Fitting a helical minibinder to NusB

The site on the transcription antitermination protein NusB from Chlamydiota posed a problem of mixed chemistry. Its helices presented aromatic and aliphatic side chains among polar and charged groups, so a binder had to cover greasy surface without stranding those groups away from water. All structures and outcomes here came from computational prediction rather than measurement, and real binding may differ.

Target sequence: MSFPRKFREVVFQLLYSADFSQCPLEDIMAMIMEKVAVTKKVVREAYAMQQLITAREEEINALIKEHAQNYQVHRIPKVEYNVLRLGIYELLYCPDLPFKITISEAIRLSRKFATKESANFINAVLDSVYRSIKPC

Starting binder, 63 residues: MSKAEQQKEELIKKIKEEKGVSEEQLKELEEGIDEIIEKFKNNPQIAIVGAILYYLKFLFKNN

The two are predicted to dock like this:
């Protein structure tokens, strides 16, 4: 199974936006489609995933705290934080998605919206989380 | 202070805390954000989402 290329980008943008605005999907649909050039179906599915990630915030934050031990979660920049949330959700709840795809896509997002150093940090955290949940 | 102005100031504060935006880039970014807020002044919640999408696209183009 794979997600459309722009799907993760929309999920990330929705995660970042959620701290600033409580808009119903209908109010922001056209704007997202215009800015990102994606279909209504992609936006609806990305919004649904953003809601699922938000619902698991405590579990996801606990994993970030455990595996980014030299960082306080609130000090992680919003870009890195939200890429990590998406990546961790995929590792936990998208088992048919190969973990190497999850990590490579998180790196791609990190380079797109942040820096190479951010991508290295994200790679390290996601790899550590994956190893902690991997069956023996 | 209006809700839109409060949300804009919060966004600008977060942008300043994040790596990779120079003072010159921040000035350009604020001008674009101001245009979006004016365009959608009757719906501040939509305006701030638009501003955030503009900021994230700005990062994409400049990284």
């Amino acid at each position: 199974m794979s997600f459309p290329r722009k799907f993760r980008e929309v999920v990330f943008q929705l995660l970042y936006s959620a701290d600033f605005s409580q808009c119903p999907l209908e109010d922001i649909m056209a704007m997202i489609m215009e800015k990102v050039a994606v279909t209504k179906k992609v936006v609806r599915e990305a919004y649904a995933m953003q809601q699922l990630i938000t619902a698991r915030e405590e579990e996801i934050n606990a994993l970030i705290k455990e595996h980014a031990q030299n960082y306080q979660v609130h000090r992680i920049p919003k870009v890195e934080y939200n890429v990590l949330r998406l990546g961790i959700y995929e590792l936990l709840y998208c088992p048919d998605l190969p973990f190497k795809i999850t990590i490579s896509e998180a790196i791609r997002l990190s380079r797109k919206f942040a820096t190479k150093e951010s991508a290295n940090f994200i790679n390290a955290v996601l790899d550590s989380v994956y190893r902690s949940i991997k069956p023996c | 202070m209006s809700k839109a102005e409060q949300q804009k100031e919060e966004l600008i504060k977060k942008i300043k805390e994040e790596k990779g935006v120079s003072e010159e880039q921040l000035k350009e970014l604020e001008e674009g954000i101001d245009e979006i807020i004016e365009k959608f002044k009757n719906n501040p919640q939509i305006a701030i989402v638009g501003a955030i999408l503009y900021y994230l696209k700005f990062l994409f183009k400049n990284n």

The binder met the target mainly through its third helix, with further contacts from the first helix to target Phe20. This design served as the current lead until a variant improved on it.

The Q45K variant was predicted to fall far short of the current lead in binding. Binder Gln45, early in the third helix, had made a backbone hydrogen bond to target Ser21 and rested against Cys23. With lysine, the binder could not be placed reliably. Lysine has the same backbone, so that bond alone did not explain the result.

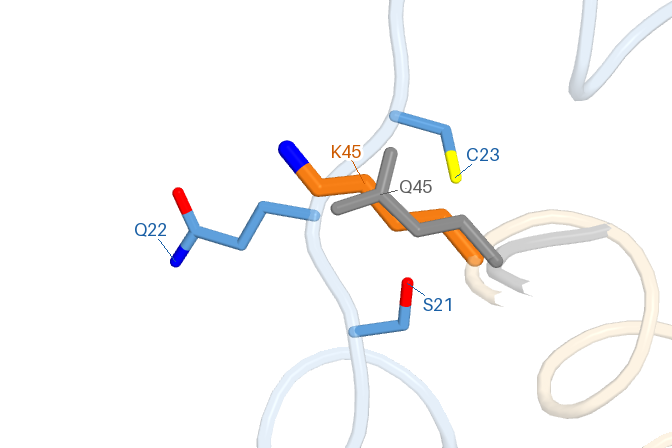
Q45K beside target Ser21, Gln22 and Cys23, with the old side chain gray, the new one orange and target residues blue. Here and below, any dashes link polar atoms that lie close in one sampled model; only those that persist from model to model count as bonds in the text.

Relative to the current lead, E10R/Q45H/V49A was expected to bind far worse. Binder Glu10 had touched target Phe20, Gln45 had met the target's Ser21 loop, and Val49 had lain against target Ile28. No dependable complex emerged, and the loss could not be assigned to any one change.

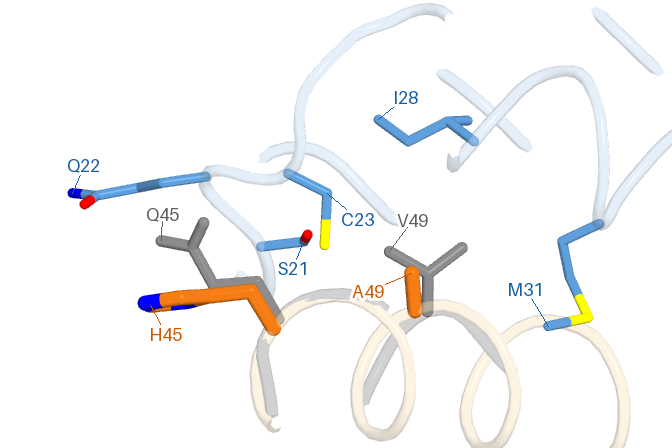
Q45H and V49A near target Ser21, Cys23, Ile28 and Met31.

The V49T variant also bound far worse in the prediction. Threonine nearly copies valine's shape but replaces a methyl with a hydroxyl, here beside target Ile28. The binder found no settled position, which suggested a cost for burying a polar group on this hydrophobic patch.

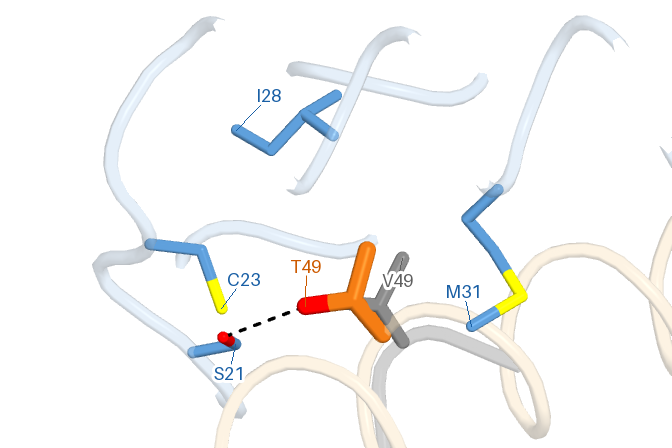
V49T near target Ser21, Cys23, Ile28 and Met31.

Carrying I46K, the binder formed a stronger predicted interaction than the current lead, and the change was kept. Binder Ile46 had leaned on target Asp27. Lysine preserved that contact, hydrogen-bonded to the Asp27 backbone and reached target Met31, although binder Glu18 lost its bond to the backbone of target Lys78. A long chain with a positive tip plausibly suited a spot flanked by methionine and an acid.

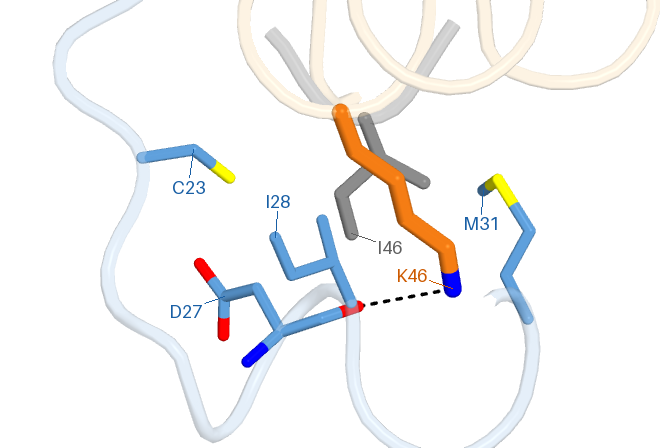
I46K near target Cys23, Asp27, Ile28 and Met31.

The L59I variant outperformed the current lead in computed binding and replaced it. Both isomers, late in the third helix, lay against target Phe113. Elsewhere, binder Glu18 gained hydrogen bonds to the backbones of target Lys78 and Val79, while binder Lys46 lost its hydrogen bond and Phe40 left target Met31. The different branching may have adjusted how the helix sat, but the local contact did not explain the gain.

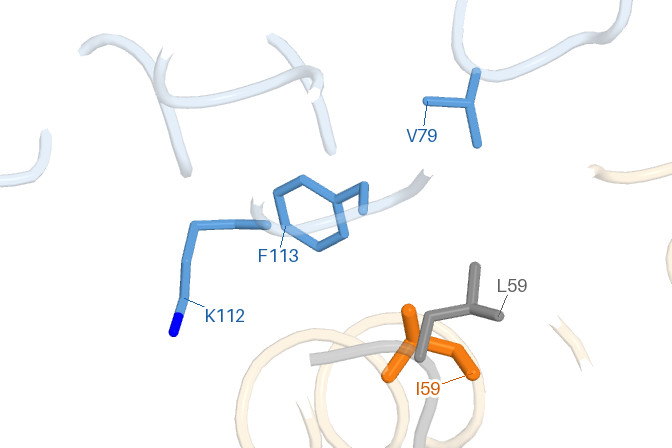
L59I near target Val79, Lys112 and Phe113.

Against the current lead, Y54R/I59L/F60A was predicted to bind better, and all three changes were carried forward, undoing L59I. Binder Tyr54 had made no consistent contact, whereas Arg54 lay against target Lys35, presumably through its hydrocarbon stretch, since both are positive. The restored Leu59 only grazed the target. Ala60 retained Phe60's packing with target Lys112 and Phe113 but gave up contact with Glu9 and a backbone hydrogen bond to Lys112. Binder Leu11 and Lys14 left target Phe20 as Gln7 settled against it. No single change could be credited.

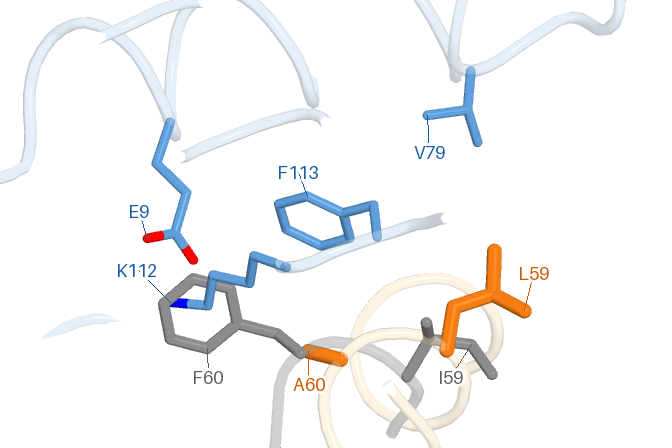
F60A and I59L near target Glu9, Val79, Lys112 and Phe113.

The Q7K/Q45K/K57S variant was modelled as binding worse. Binder Lys7 lost the contact with target Phe20, Lys45 touched target Gln22 instead of bonding to Ser21, and Ser57 only brushed target Lys35. Binder Ile48 also came away from target Phe20 and Ser21. Given its earlier result alone, Q45K was a likely contributor.

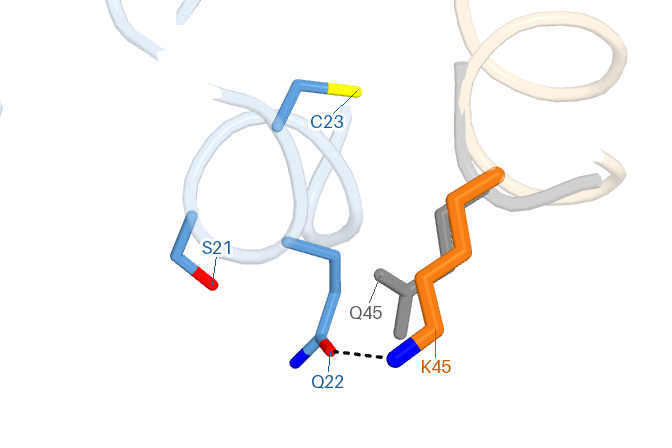
Q45K near target Ser21, Gln22 and Cys23.

With I52A, the computed interaction was weaker than that of the current lead. Binder Ile52, midway along the third helix, had nestled against target Tyr16, Ser17 and Phe20. Alanine had the same neighbors, but its lone methyl probably filled the space by the two rings less well. The bond from binder Gln45 to target Ser21 also disappeared.

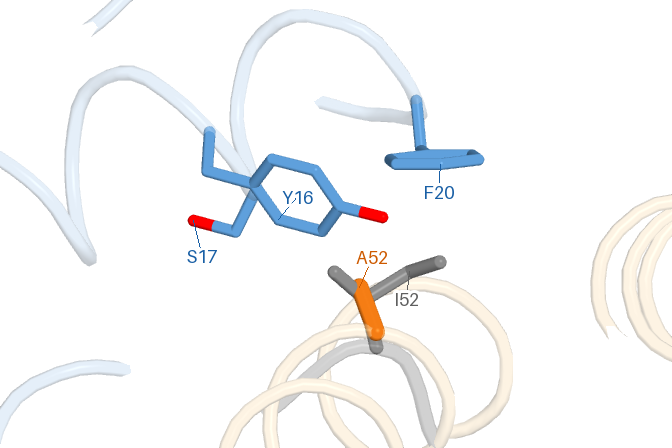
I52A near target Tyr16, Ser17 and Phe20.

Predicted binding of G20I/V49A/Y55F fell far below that of the current lead. Ile20, in a binder loop, scarcely reached target Val79, and Phe55 kept the tyrosine's contact with target Tyr16. Binder Val49 had by now been touching target Ser21, Gln22, Cys23 and Met31, but Ala49 met Asp27 and Ile28 instead. The binder shifted, losing the Gln45 hydrogen bond and the packing of Lys46 against target Asp27. The smaller residue at 49 may have allowed this slip, though it was not tested alone.

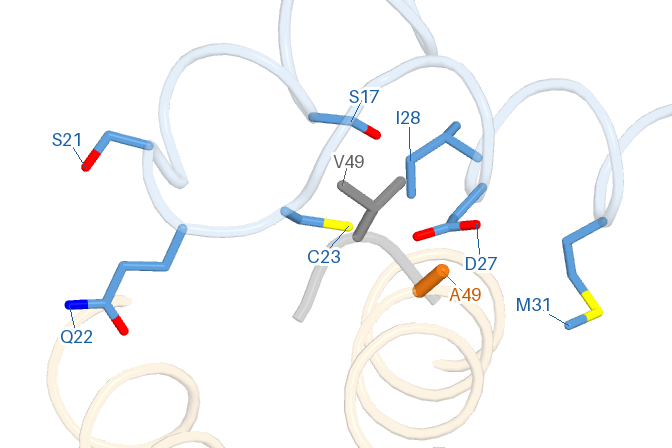
V49A near target Ser21, Gln22, Cys23, Asp27, Ile28 and Met31.

Relative to the current lead, Q7N was expected to bind about the same, and it was not adopted. The shorter amide on the first helix only skimmed target Phe20, and a salt bridge that the current lead made between binder Lys46 and target Asp27 was lost. New contacts from binder Val49 to target Ile28 and binder Leu53 to target Met31 may have compensated.

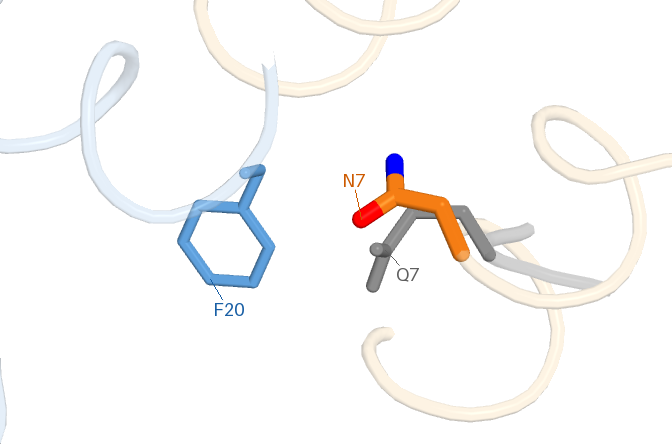
Q7N beside target Phe20.

The V49A/I52A/L59I variant bound worse in the prediction. Of the valine's target partners, Ala49 kept only Cys23, while Ala52 lost target Ser17 and Ile59 pressed against target Phe113. Trimming two central side chains probably cost more than the previously helpful isoleucine could return.

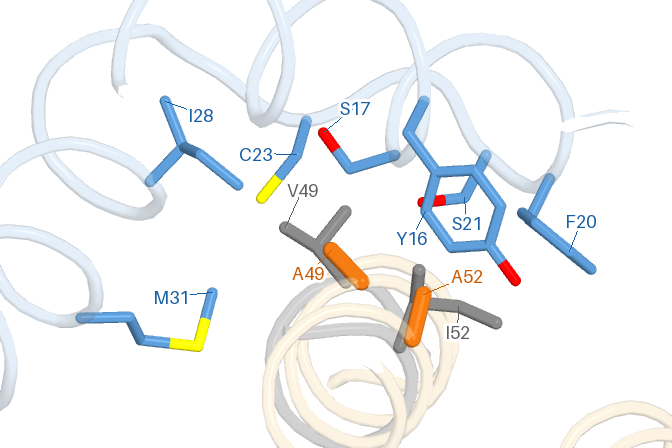
V49A and I52A near target Tyr16, Ser17, Phe20, Cys23 and Met31.

Carrying K39T/F40L/V49G, the binder had a far weaker predicted interaction and no reliable placement. On its second helix, Lys39 had made no lasting contact and Phe40 had only grazed target Met31. Glycine at 49 removed a well-packed side chain and tends to destabilize helices, making it the likeliest cause, though an unproven one.

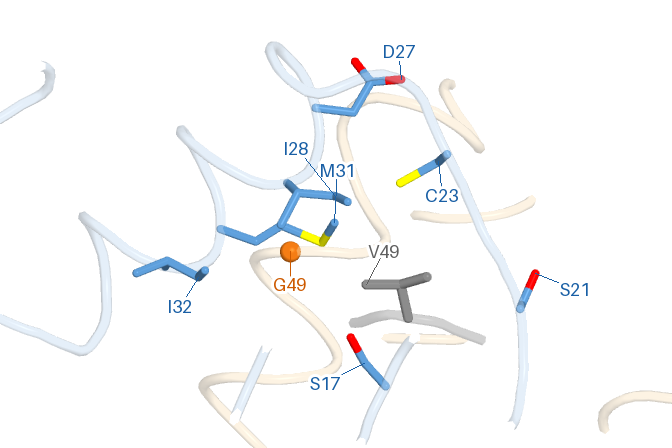
V49G laid onto the earlier design's pose, near target Ser21, Cys23, Ile28 and Met31.

The Q45Y variant underperformed the current lead by a wide margin in computed binding. The ring spread across target Cys23, Pro24 and Asp27, but the backbone hydrogen bond to target Ser21 vanished, and binder Ile48 and Val49 both left that serine. The added surface apparently could not replace a close fit to the loop.

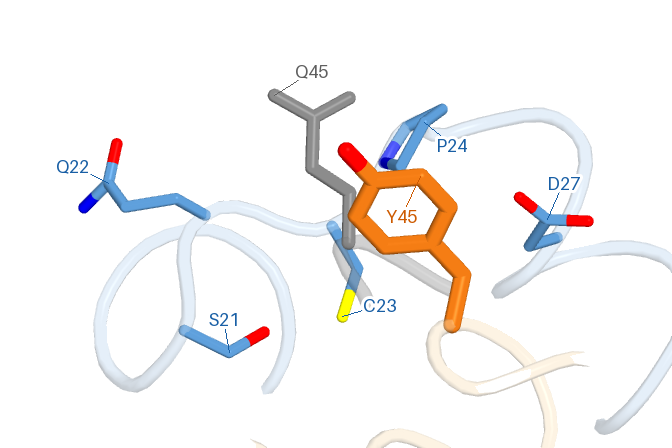
Q45Y near target Ser21, Cys23, Pro24 and Asp27.

Compared with the current lead, I48Y/V49F/I52E was predicted to bind far worse. Binder Tyr48 exchanged target Phe20 and Ser21 for Asp19, and Phe49 reached a broad patch including target Leu14, Ile28 and Ile32. Glu52 formed a salt bridge with target Lys78 but lost Phe20, and the binder's Gln45 hydrogen bond was gone. Bulky rings and a charge beside aromatic surface may have unseated the helix despite the new contacts.

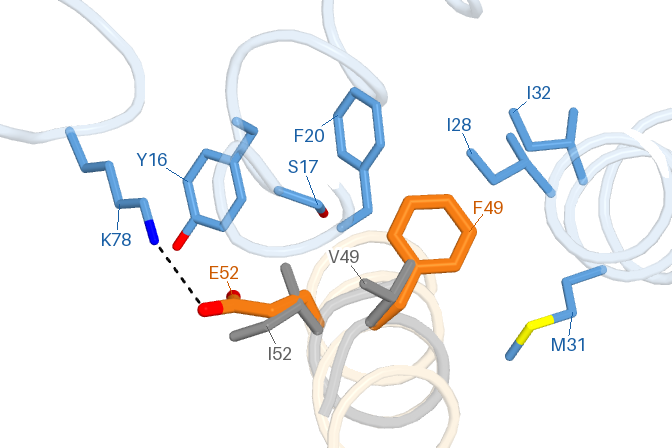
V49F and I52E near target Tyr16, Phe20, Ile28, Ile32 and Lys78.

The Q7D variant was modelled as binding far worse. Aspartate still touched target Phe20, but the binder's Lys46 salt bridge broke, and its Ile48 and Val49 left target Ser21. A new hydrogen bond joined binder Asn43 to target Asp27. Since the similarly sized asparagine had lost the salt bridge without apparent harm, negative charge beside the ring seemed the likelier problem.

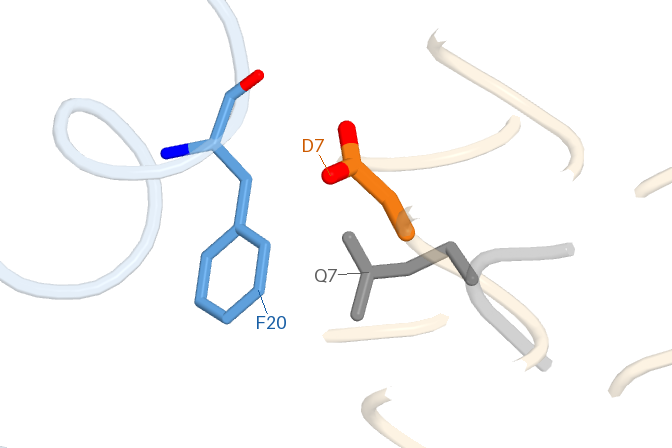
Q7D beside target Phe20.

With Q45R/L56I/N63R, the expected interaction was far weaker than that of the current lead. Neither arginine held a contact, so the binder lost its bond to target Ser21 and its C-terminal contact with target Ala114. Ile56 kept target Gln13 and Tyr16 but traded Phe12 for Phe113. The result fitted earlier losses at binder position 45 without excluding the other changes.

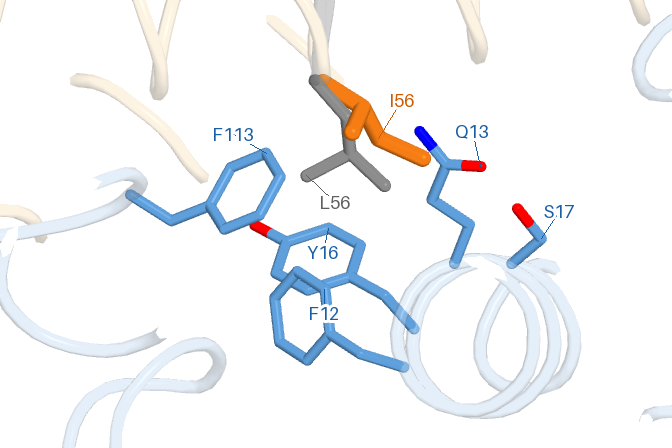
L56I near target Phe12, Gln13, Tyr16 and Phe113.

The G50L variant's predicted binding trailed far behind that of the current lead. Binder Gly50, in the third helix, had only just reached target Met31. Leucine lay against both Ile28 and Met31, but binder Val49 lost that methionine and Lys46 lost its salt bridge. The larger side chain probably crowded a place where the helices needed to approach closely.

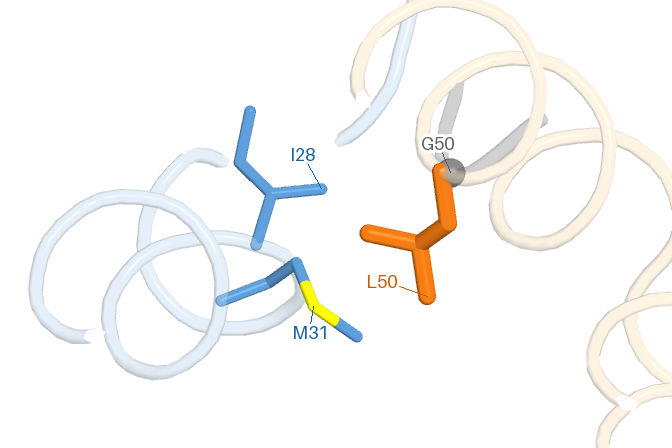
G50L near target Ile28 and Met31.

The best design overall came from the Y54R/I59L/F60A trial and differed from the start by I46K/Y54R/F60A. It was predicted to bind far better than the starting design, with a confidently modelled interface.

Final sequence: MSKAEQQKEELIKKIKEEKGVSEEQLKELEEGIDEIIEKFKNNPQKAIVGAILRYLKFLAKNN

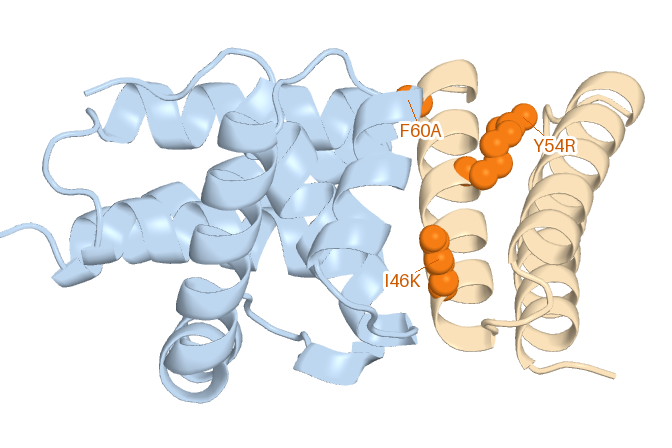
The whole final complex, with the target pale blue, the binder pale orange and side chains that differ from the start as orange spheres.

The predictions favored an interface carried by the binder's third helix. Its center used medium-sized hydrophobic side chains: Ile48 against target Phe20 and Ser21, Val49 between the target's Ser21 loop and Met31, and Ile52 against target Tyr16 and Phe20. Binder Tyr55 and Leu56 also covered target Tyr16, though neither they nor Ile48 were changed alone. Toward the edges, the predictions favored Gln45 bonded through its backbone to target Ser21, Lys46 beside target Asp27, and a neutral amide at binder position 7. Binder Arg54 and Ala60 were supported only in combination with Leu59. The changes to avoid were replacing Gln45, putting a polar group at 49, shrinking Ile52, adding bulk at Gly50 and placing an acid at 7. Smaller or larger residues at 49 also fared poorly, although always alongside other changes.